# Shaping a helical minibinder against thioredoxin

An exposed tryptophan sits just before the active-site cysteines of thioredoxin, offering a broad ring for a partner to lean on. Thioredoxin was the target here, and the binder was a helical protein of 81 residues. Every structure and binding effect below came from building and scoring models, not from experiment.

Target sequence: MSDKIKHVTDASFEADVLQAQGPVLVDYWAEWCGPCKMIAPVLDDIAATYEGKLTVAKLNIDENQETPAKHGVRGIPTLMLFKNGNVEATKVGALSKSQLAAFLDAHL

Starting binder, the first working design: DMSLKEQIRRTIRRIRMARRGIRFAIGGIRFYIREIKNTSDSDEKRNYKIQLKLTIESLKILKRRLRRNKRRLRRLLREAQ

A model of the two together, with the target as the first chain:
Amino acid sequence: MSDKIKHVTDASFEADVLQAQGPVLVDYWAEWCGPCKMIAPVLDDIAATYEGKLTVAKLNIDENQETPAKHGVRGIPTLMLFKNGNVEATKVGALSKSQLAAFLDAHL
Amino acid sequence: DMSLKEQIRRTIRRIRMARRGIRFAIGGIRFYIREIKNTSDSDEKRNYKIQLKLTIESLKILKRRLRRNKRRLRRLLREAQ
Repeated sequence: MSDKIKHVTDASFEADVLQAQGPVLVDYWAEWCGPCKMIAPVLDDIAATYEGKLTVAKLNIDENQETPAKHGVRGIPTLMLFKNGNVEATKVGALSKSQLAAFLDAHL
Repeated sequence: DMSLKEQIRRTIRRIRMARRGIRFAIGGIRFYIREIKNTSDSDEKRNYKIQLKLTIESLKILKRRLRRNKRRLRRLLREAQ
């Protein structure tokens, strides 16, 4: 995990994501999820590229069950973009860097 | 330096986590099957098929972790007798 990635929990989600001062991209992941590992370096690149424009956060679904349930997360990885405390867009599945950049550019 | 009691608690936690992961993976498989059936866009359908295959592999990993930790728990409980 890079030092640019924010690690959020059920307890911190309100403050870290919903009340954040800018857009937050939340990656729902688990240790046993192969595709989650495949997108980890993509998320590191995105966090660096979008520094100042976007916060990239990760939430471990094994350790935090409330937030995924509240937001209807049925598969992982799931990438969920929050703007002003609301879900702006959701993407399920692993994405390439270019696919994720296109997704973000369409919604930021 | 974990006590036997702490090792037992950790192993029970790992079993519980594996069981939750298995349930989540099964739900995900059902979700991907539904999306493959209902999605008309060929690129999205292909992505869901890839996710389905990978989730099935994750389910296999979770089942192996569950078996391993159940064996460990049995050993630890024998030591505690």

## Mutant 1

R20I and F31Q changed helix 1 residues resting on target Gln65 and Arg74, respectively, while L54Y and I61V changed helix 2 residues touching target Pro35 and grazing Trp32. Computed binding held about level. Ile20 kept its partner, Gln31 shifted to target Val92, and Tyr54 added target Met38, rearranging the interface without clear gain.

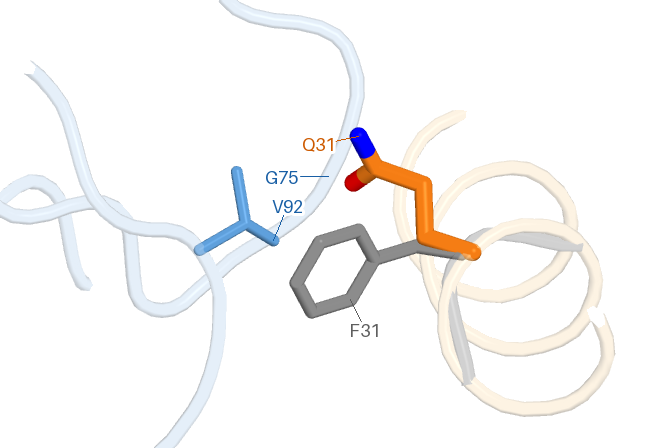
F31Q near target Gly75 and Val92, with the old side chain gray, the new one orange and target residues blue. Here and below, any dashes link polar atoms that lie close in one sampled model; a bond that most other predictions lack is treated as absent in the text.

## Mutant 2

E44L, S58A, L62G and R65P all fell in helix 2. Glu44 had formed a salt bridge with target Lys91, while Ser58 hydrogen-bonded to the backbone of target Trp32, a residue that Leu62 contacted and Arg65 brushed. The set was computed to be strongly unfavorable. No reliable binding pose emerged, possibly because glycine and proline destabilize helices and alanine cannot supply serine's hydrogen bond.

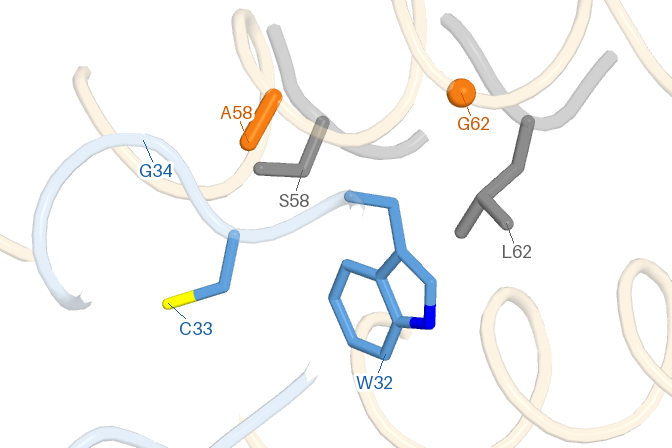
S58A and L62G overlaid on the earlier pose, near target Trp32, Cys33 and Gly34.

## Mutant 3

L62F alone replaced the leucine lying against target Trp32. Computed binding went down sharply. The binder could not be placed with confidence, suggesting that a rigid ring fitted poorly where leucine had sat.

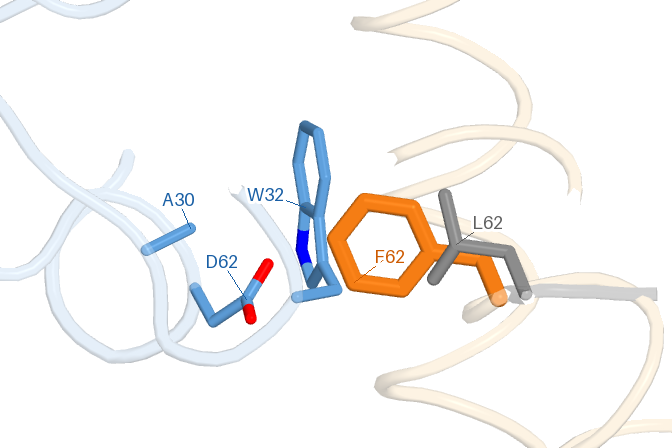
L62F overlaid on the earlier pose, near target Ala30, Trp32 and Asp62.

## Mutant 4

E44R reversed the charge of the glutamate paired with target Lys91. By the score, little changed. Arg44 found no lasting partner, so the salt bridge had probably contributed little, as is common for exposed charge pairs.

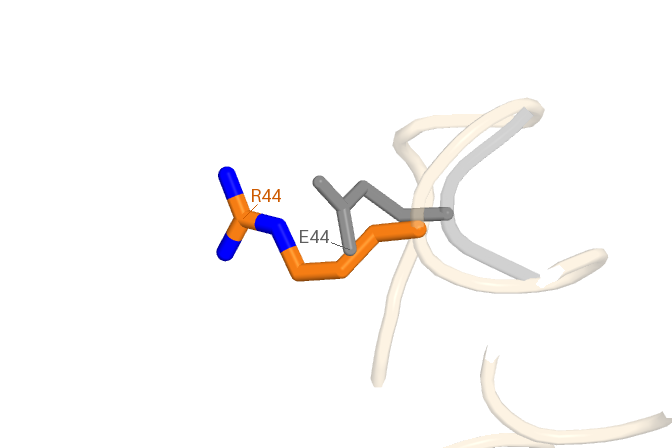
E44R, with no target residue close enough to draw.

## Mutant 5

R30E reversed a helix 1 charge that had no regular contact with the target. Computed binding went up substantially, and this became the working design.

Glu30 also lacked a steady partner, but other contacts shifted. Binder Arg20 gained a hydrogen bond to the backbone of target Ile61, and binder Tyr32 moved from target Val92 to Pro35 and Gly93. Binder Phe31 and Arg34 no longer lay close to target Arg74. Making this arginine-rich helix less positive may have eased repulsion, though the evidence was indirect.

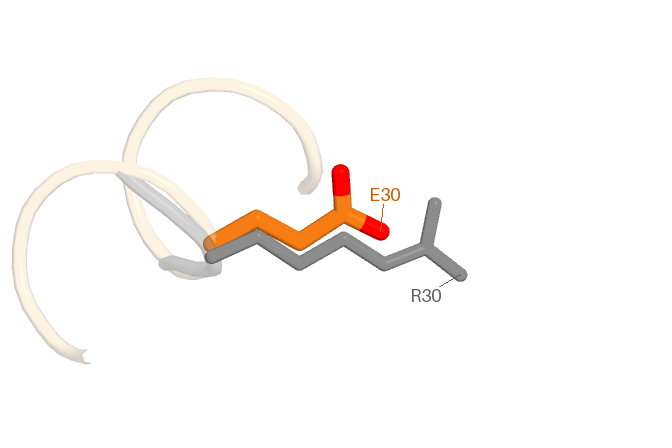
R30E, with no target residue near enough to show.

## Mutant 6

R20F, R23L, F24L and G28Y altered helix 1. Arg20 had touched target Ile61 and Gln65, and Phe24 had nestled among target Trp32, Ile61 and Val73 through Ile76. Arg23 and Gly28 had only skimmed target Arg74 and Gly75, respectively. The mutant was far inferior by the score and had no dependable pose. Tyrosine may have lacked room at the former glycine, but no substitution was tested alone.

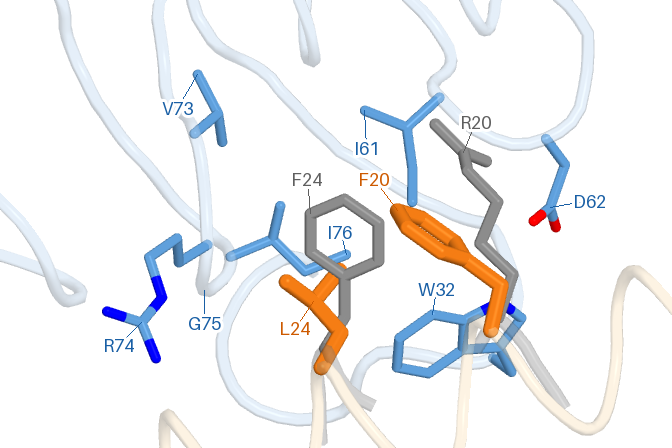
F24L and R20F overlaid on the earlier pose, near target Trp32, Ile61, Asp62 and Val73 through Ile76.

## Mutant 7

L62W put tryptophan in place of the leucine beside target Trp32. It was computed to be highly unfavorable. As with phenylalanine, the pose became uncertain, strengthening the inference that aromatic bulk did not fit here.

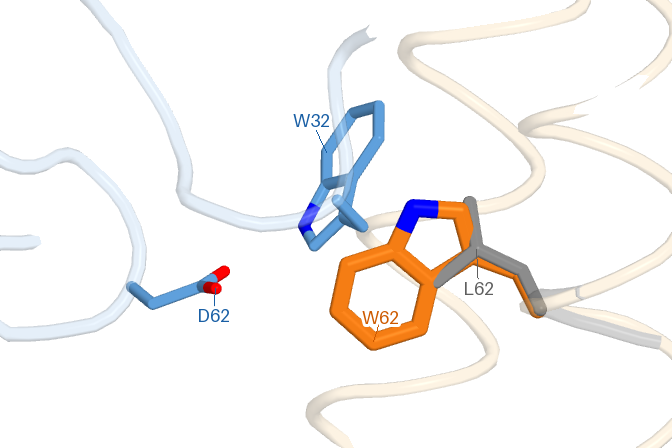
L62W overlaid on the earlier pose, near target Trp32 and Asp62.

## Mutant 8

M17F, F24L, S58N and L62F replaced a methionine touching target Asp62 and three residues touching target Trp32, of which Ser58 now also bonded to the target Gly34 backbone. Computed binding went down steeply, leaving no trustworthy pose. L62F, already damaging alone, could have been enough.

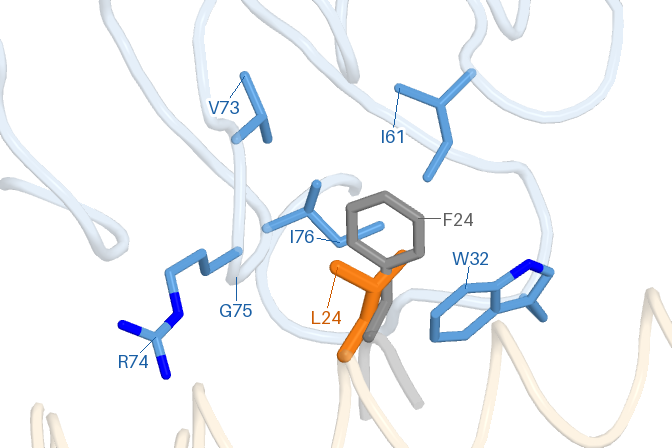
F24L among target Trp32, Ile61 and Val73 through Ile76.

## Mutant 9

F24M changed the binder residue with the broadest contacts. It came with G27N, F31L and R65H, at positions that grazed target Arg74, rested on Val92 and brushed Trp32, respectively. The combination was computed to be roughly neutral. Met24 lost target Trp32 and Ile76, Asn27 hydrogen-bonded to the target Arg74 backbone, Leu31 kept its partner, and His65 had none. Gains and losses may have cancelled.

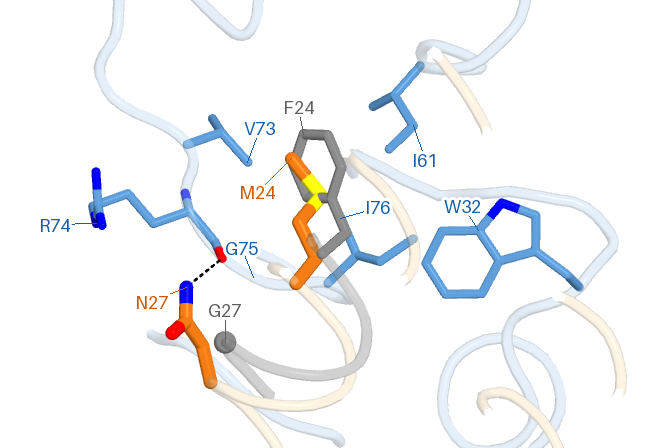
F24M and G27N near target Trp32, Ile61 and Val73 through Ile76.

## Mutant 10

F24M returned with R20V, Y32V and Q51I. Arg20 and Gln51 had bonded to the backbones of target Ile61 and Ala94, and binder Tyr32 had covered target Pro35 and Gly93. By the score, this mutant was markedly inferior. Both valines lost steady contact, Met24 reached less of the target, and Ile51 packed without a hydrogen bond. These losses probably added up.

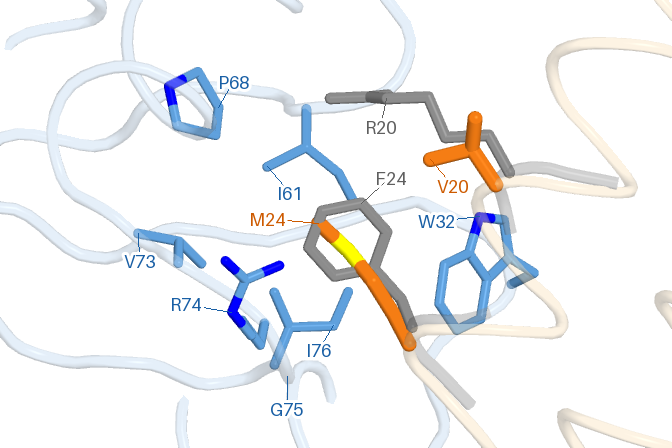
F24M and R20V near target Trp32, Ile61, Pro68 and Val73 through Ile76.

## Mutant 11

F31I exchanged the helix 1 ring on target Val92 for a smaller, branched side chain. The substitution was computed to be favorable and joined the working design. Ile31 kept that contact, while binder Asn47 gained a hydrogen bond to the target Ala94 backbone and Gln51 reached target Gly93. Although binder Tyr32 lost target Pro35, isoleucine's shape may have let helix 2 settle closer.

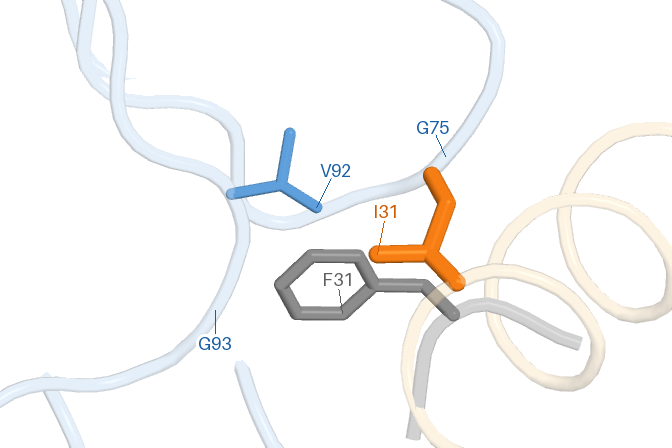
F31I near target Gly75, Val92 and Gly93.

## Mutant 12

I26V and A80L changed residues without steady contacts, I50K one touching target Met38, and S58Q the serine bonded to target Trp32 and Gly34. Computed binding went down heavily. Lys50 kept its partner and binder Tyr32 gained a bond to the target Ile76 backbone, but Gln58 and Leu54 both lost target Gly34. The longer glutamine may have pushed helix 2 off this stretch.

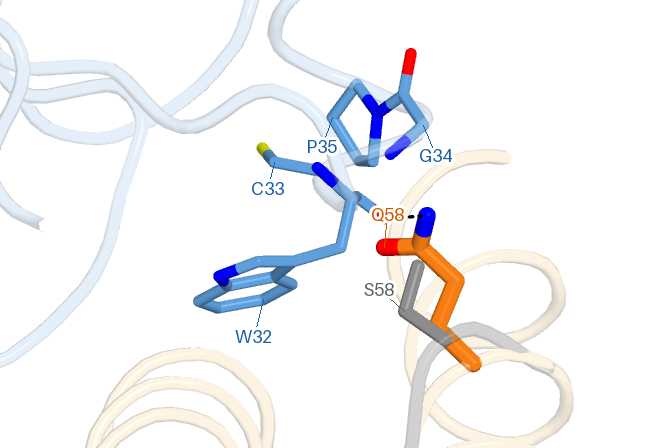
S58Q beside target Trp32 through Pro35.

## Mutant 13

M17Q, R20F, F24I and S58D came together. Met17 had touched target Asp62, Arg20 target Ile61 and Gln65, and Phe24 and Ser58 had shared target Trp32. The mutant was superior by the score and became the working design.

Gln17 added a hydrogen bond to the target Asp62 backbone. Phe20 kept arginine's partners without its hydrogen bond, and Ile24 retained all of phenylalanine's. Asp58 lay against target Trp32 and Cys33 and bonded to the Gly34 backbone. That glycine begins a target helix, where free backbone NH groups plausibly suit a carboxylate, but no single substitution could be credited.

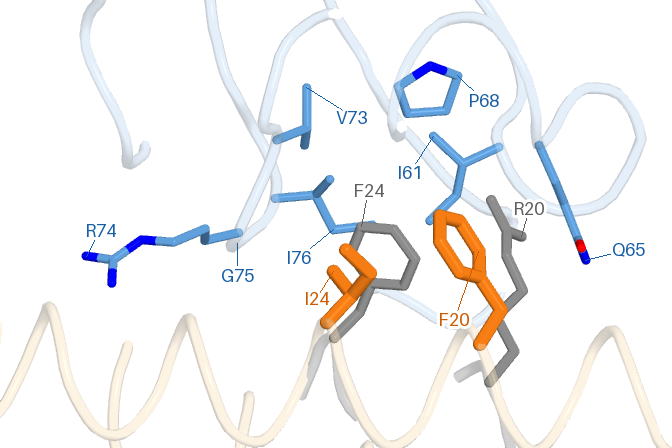
F24I and R20F near target Ile61, Gln65, Pro68 and Val73 through Ile76.

## Mutant 14

G27A, I31V and Y32F changed residues beside target Arg74, Val92 and Gly93, respectively, and D58N neutralized the aspartate bonded to target Gly34. Computed binding went down. The first three positions all packed against those neighbors, but Asn58 bonded to target Trp32 instead. Binder Ile24 gained a backbone bond to target Gly75 while losing Trp32 and Arg74. Losing the Gly34 bond was one possible cause.

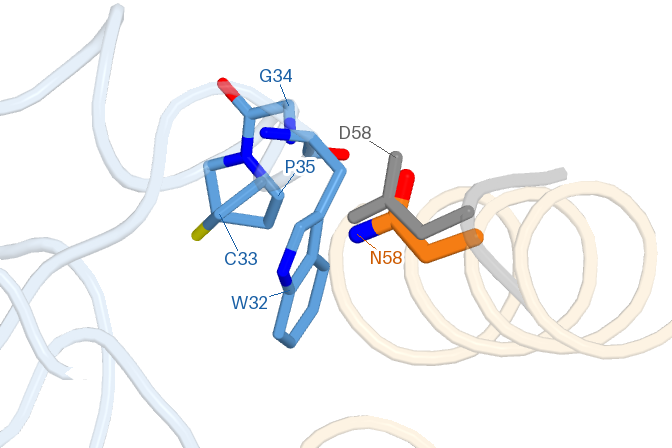
D58N beside target Trp32 through Pro35.

## Mutant 15

L54M replaced the helix 2 leucine spanning target Gly34, Pro35 and Met38. The score was essentially unchanged. Met54 kept those partners, although binder Ile50 lost target Met38, so either hydrophobic side chain seemed adequate.

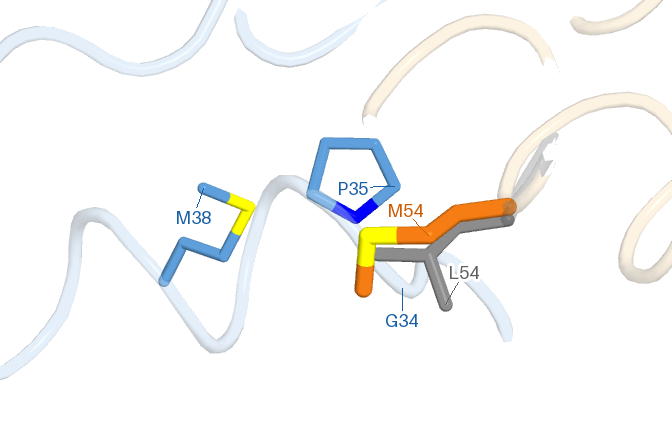
L54M near target Gly34, Pro35 and Met38.

## Mutant 16

D58Y substituted a large ring for the aspartate that touched target Trp32 and Cys33 and bonded to Gly34. It was computed to be very unfavorable. Tyr58 reached target Pro35 but lost the hydrogen bond, and binder Ile24 and Ile50 shed contacts. Its bulk may have shifted the whole binder.

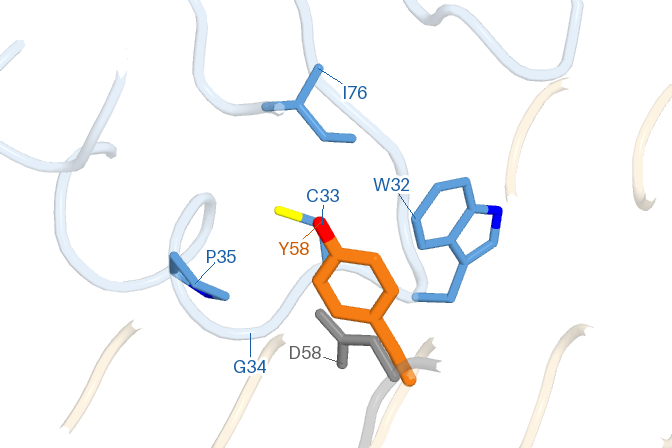
D58Y near target Trp32 through Pro35 and Ile76.

## Mutant 17

N47M replaced the helix 2 asparagine bonded to the target Ala94 backbone. Computed binding stayed about the same. Met47 leaned on target Met38 instead, apparently an even trade of a hydrogen bond for hydrophobic packing.

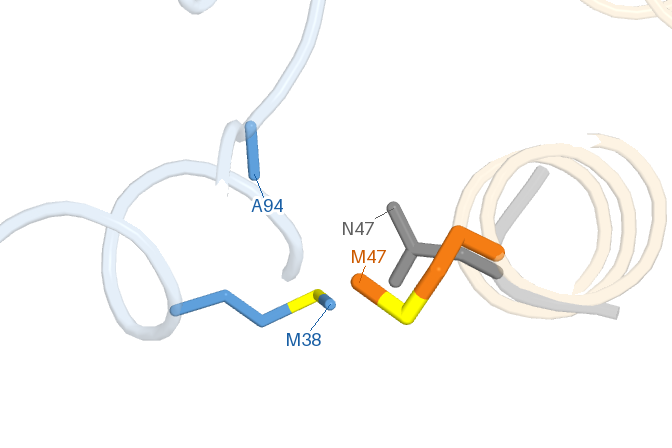
N47M near target Met38 and Ala94.

## The final design and what the predictions favored

Mutant 13 was the best overall, far superior to the start by the score and with a confidently predicted interface. It carried M17Q, F24I, R20F, R30E, F31I and S58D.

Final sequence: DMSLKEQIRRTIRRIRQARFGIRIAIGGIEIYIREIKNTSDSDEKRNYKIQLKLTIEDLKILKRRLRRNKRRLRRLLREAQ

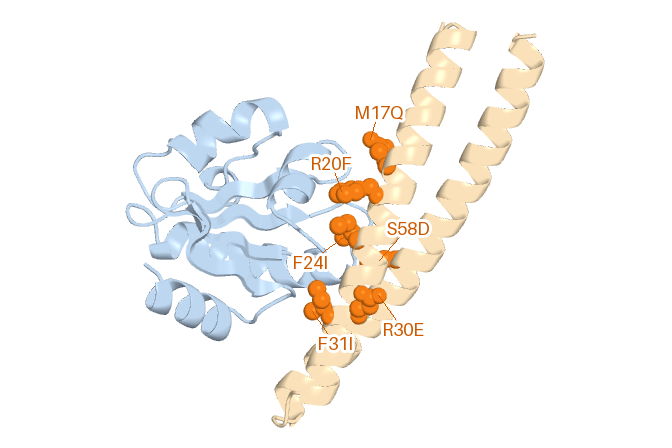
The final complex, with the target pale blue, the binder pale orange and side chains that differ from the start as orange spheres.

The predictions favored a binder that surrounded target Trp32 with a hydrophobic residue at 24, leucine at 62, and a short serine or aspartate at 58 bonding to the target Gly34 backbone. Isoleucine at 31 suited target Val92, and glutamate was preferred to arginine at 30 despite making no steady contact.

Around this core, binder Gln17 and Phe20 covered target Ile61, Asp62 and Gln65, while binder Tyr32 and Gln51 held target Gly93 and Ala94, though none was tested alone. Position 54 accepted leucine or methionine against target Pro35 and Met38, and positions 44 and 47 tolerated the single changes tried.

The clearest things to avoid were aromatic rings at 58 and 62. Combined substitutions also cautioned, less directly, against glycine or proline in helix 2 and against shrinking binder residues 20 and 32 until they no longer reached the target.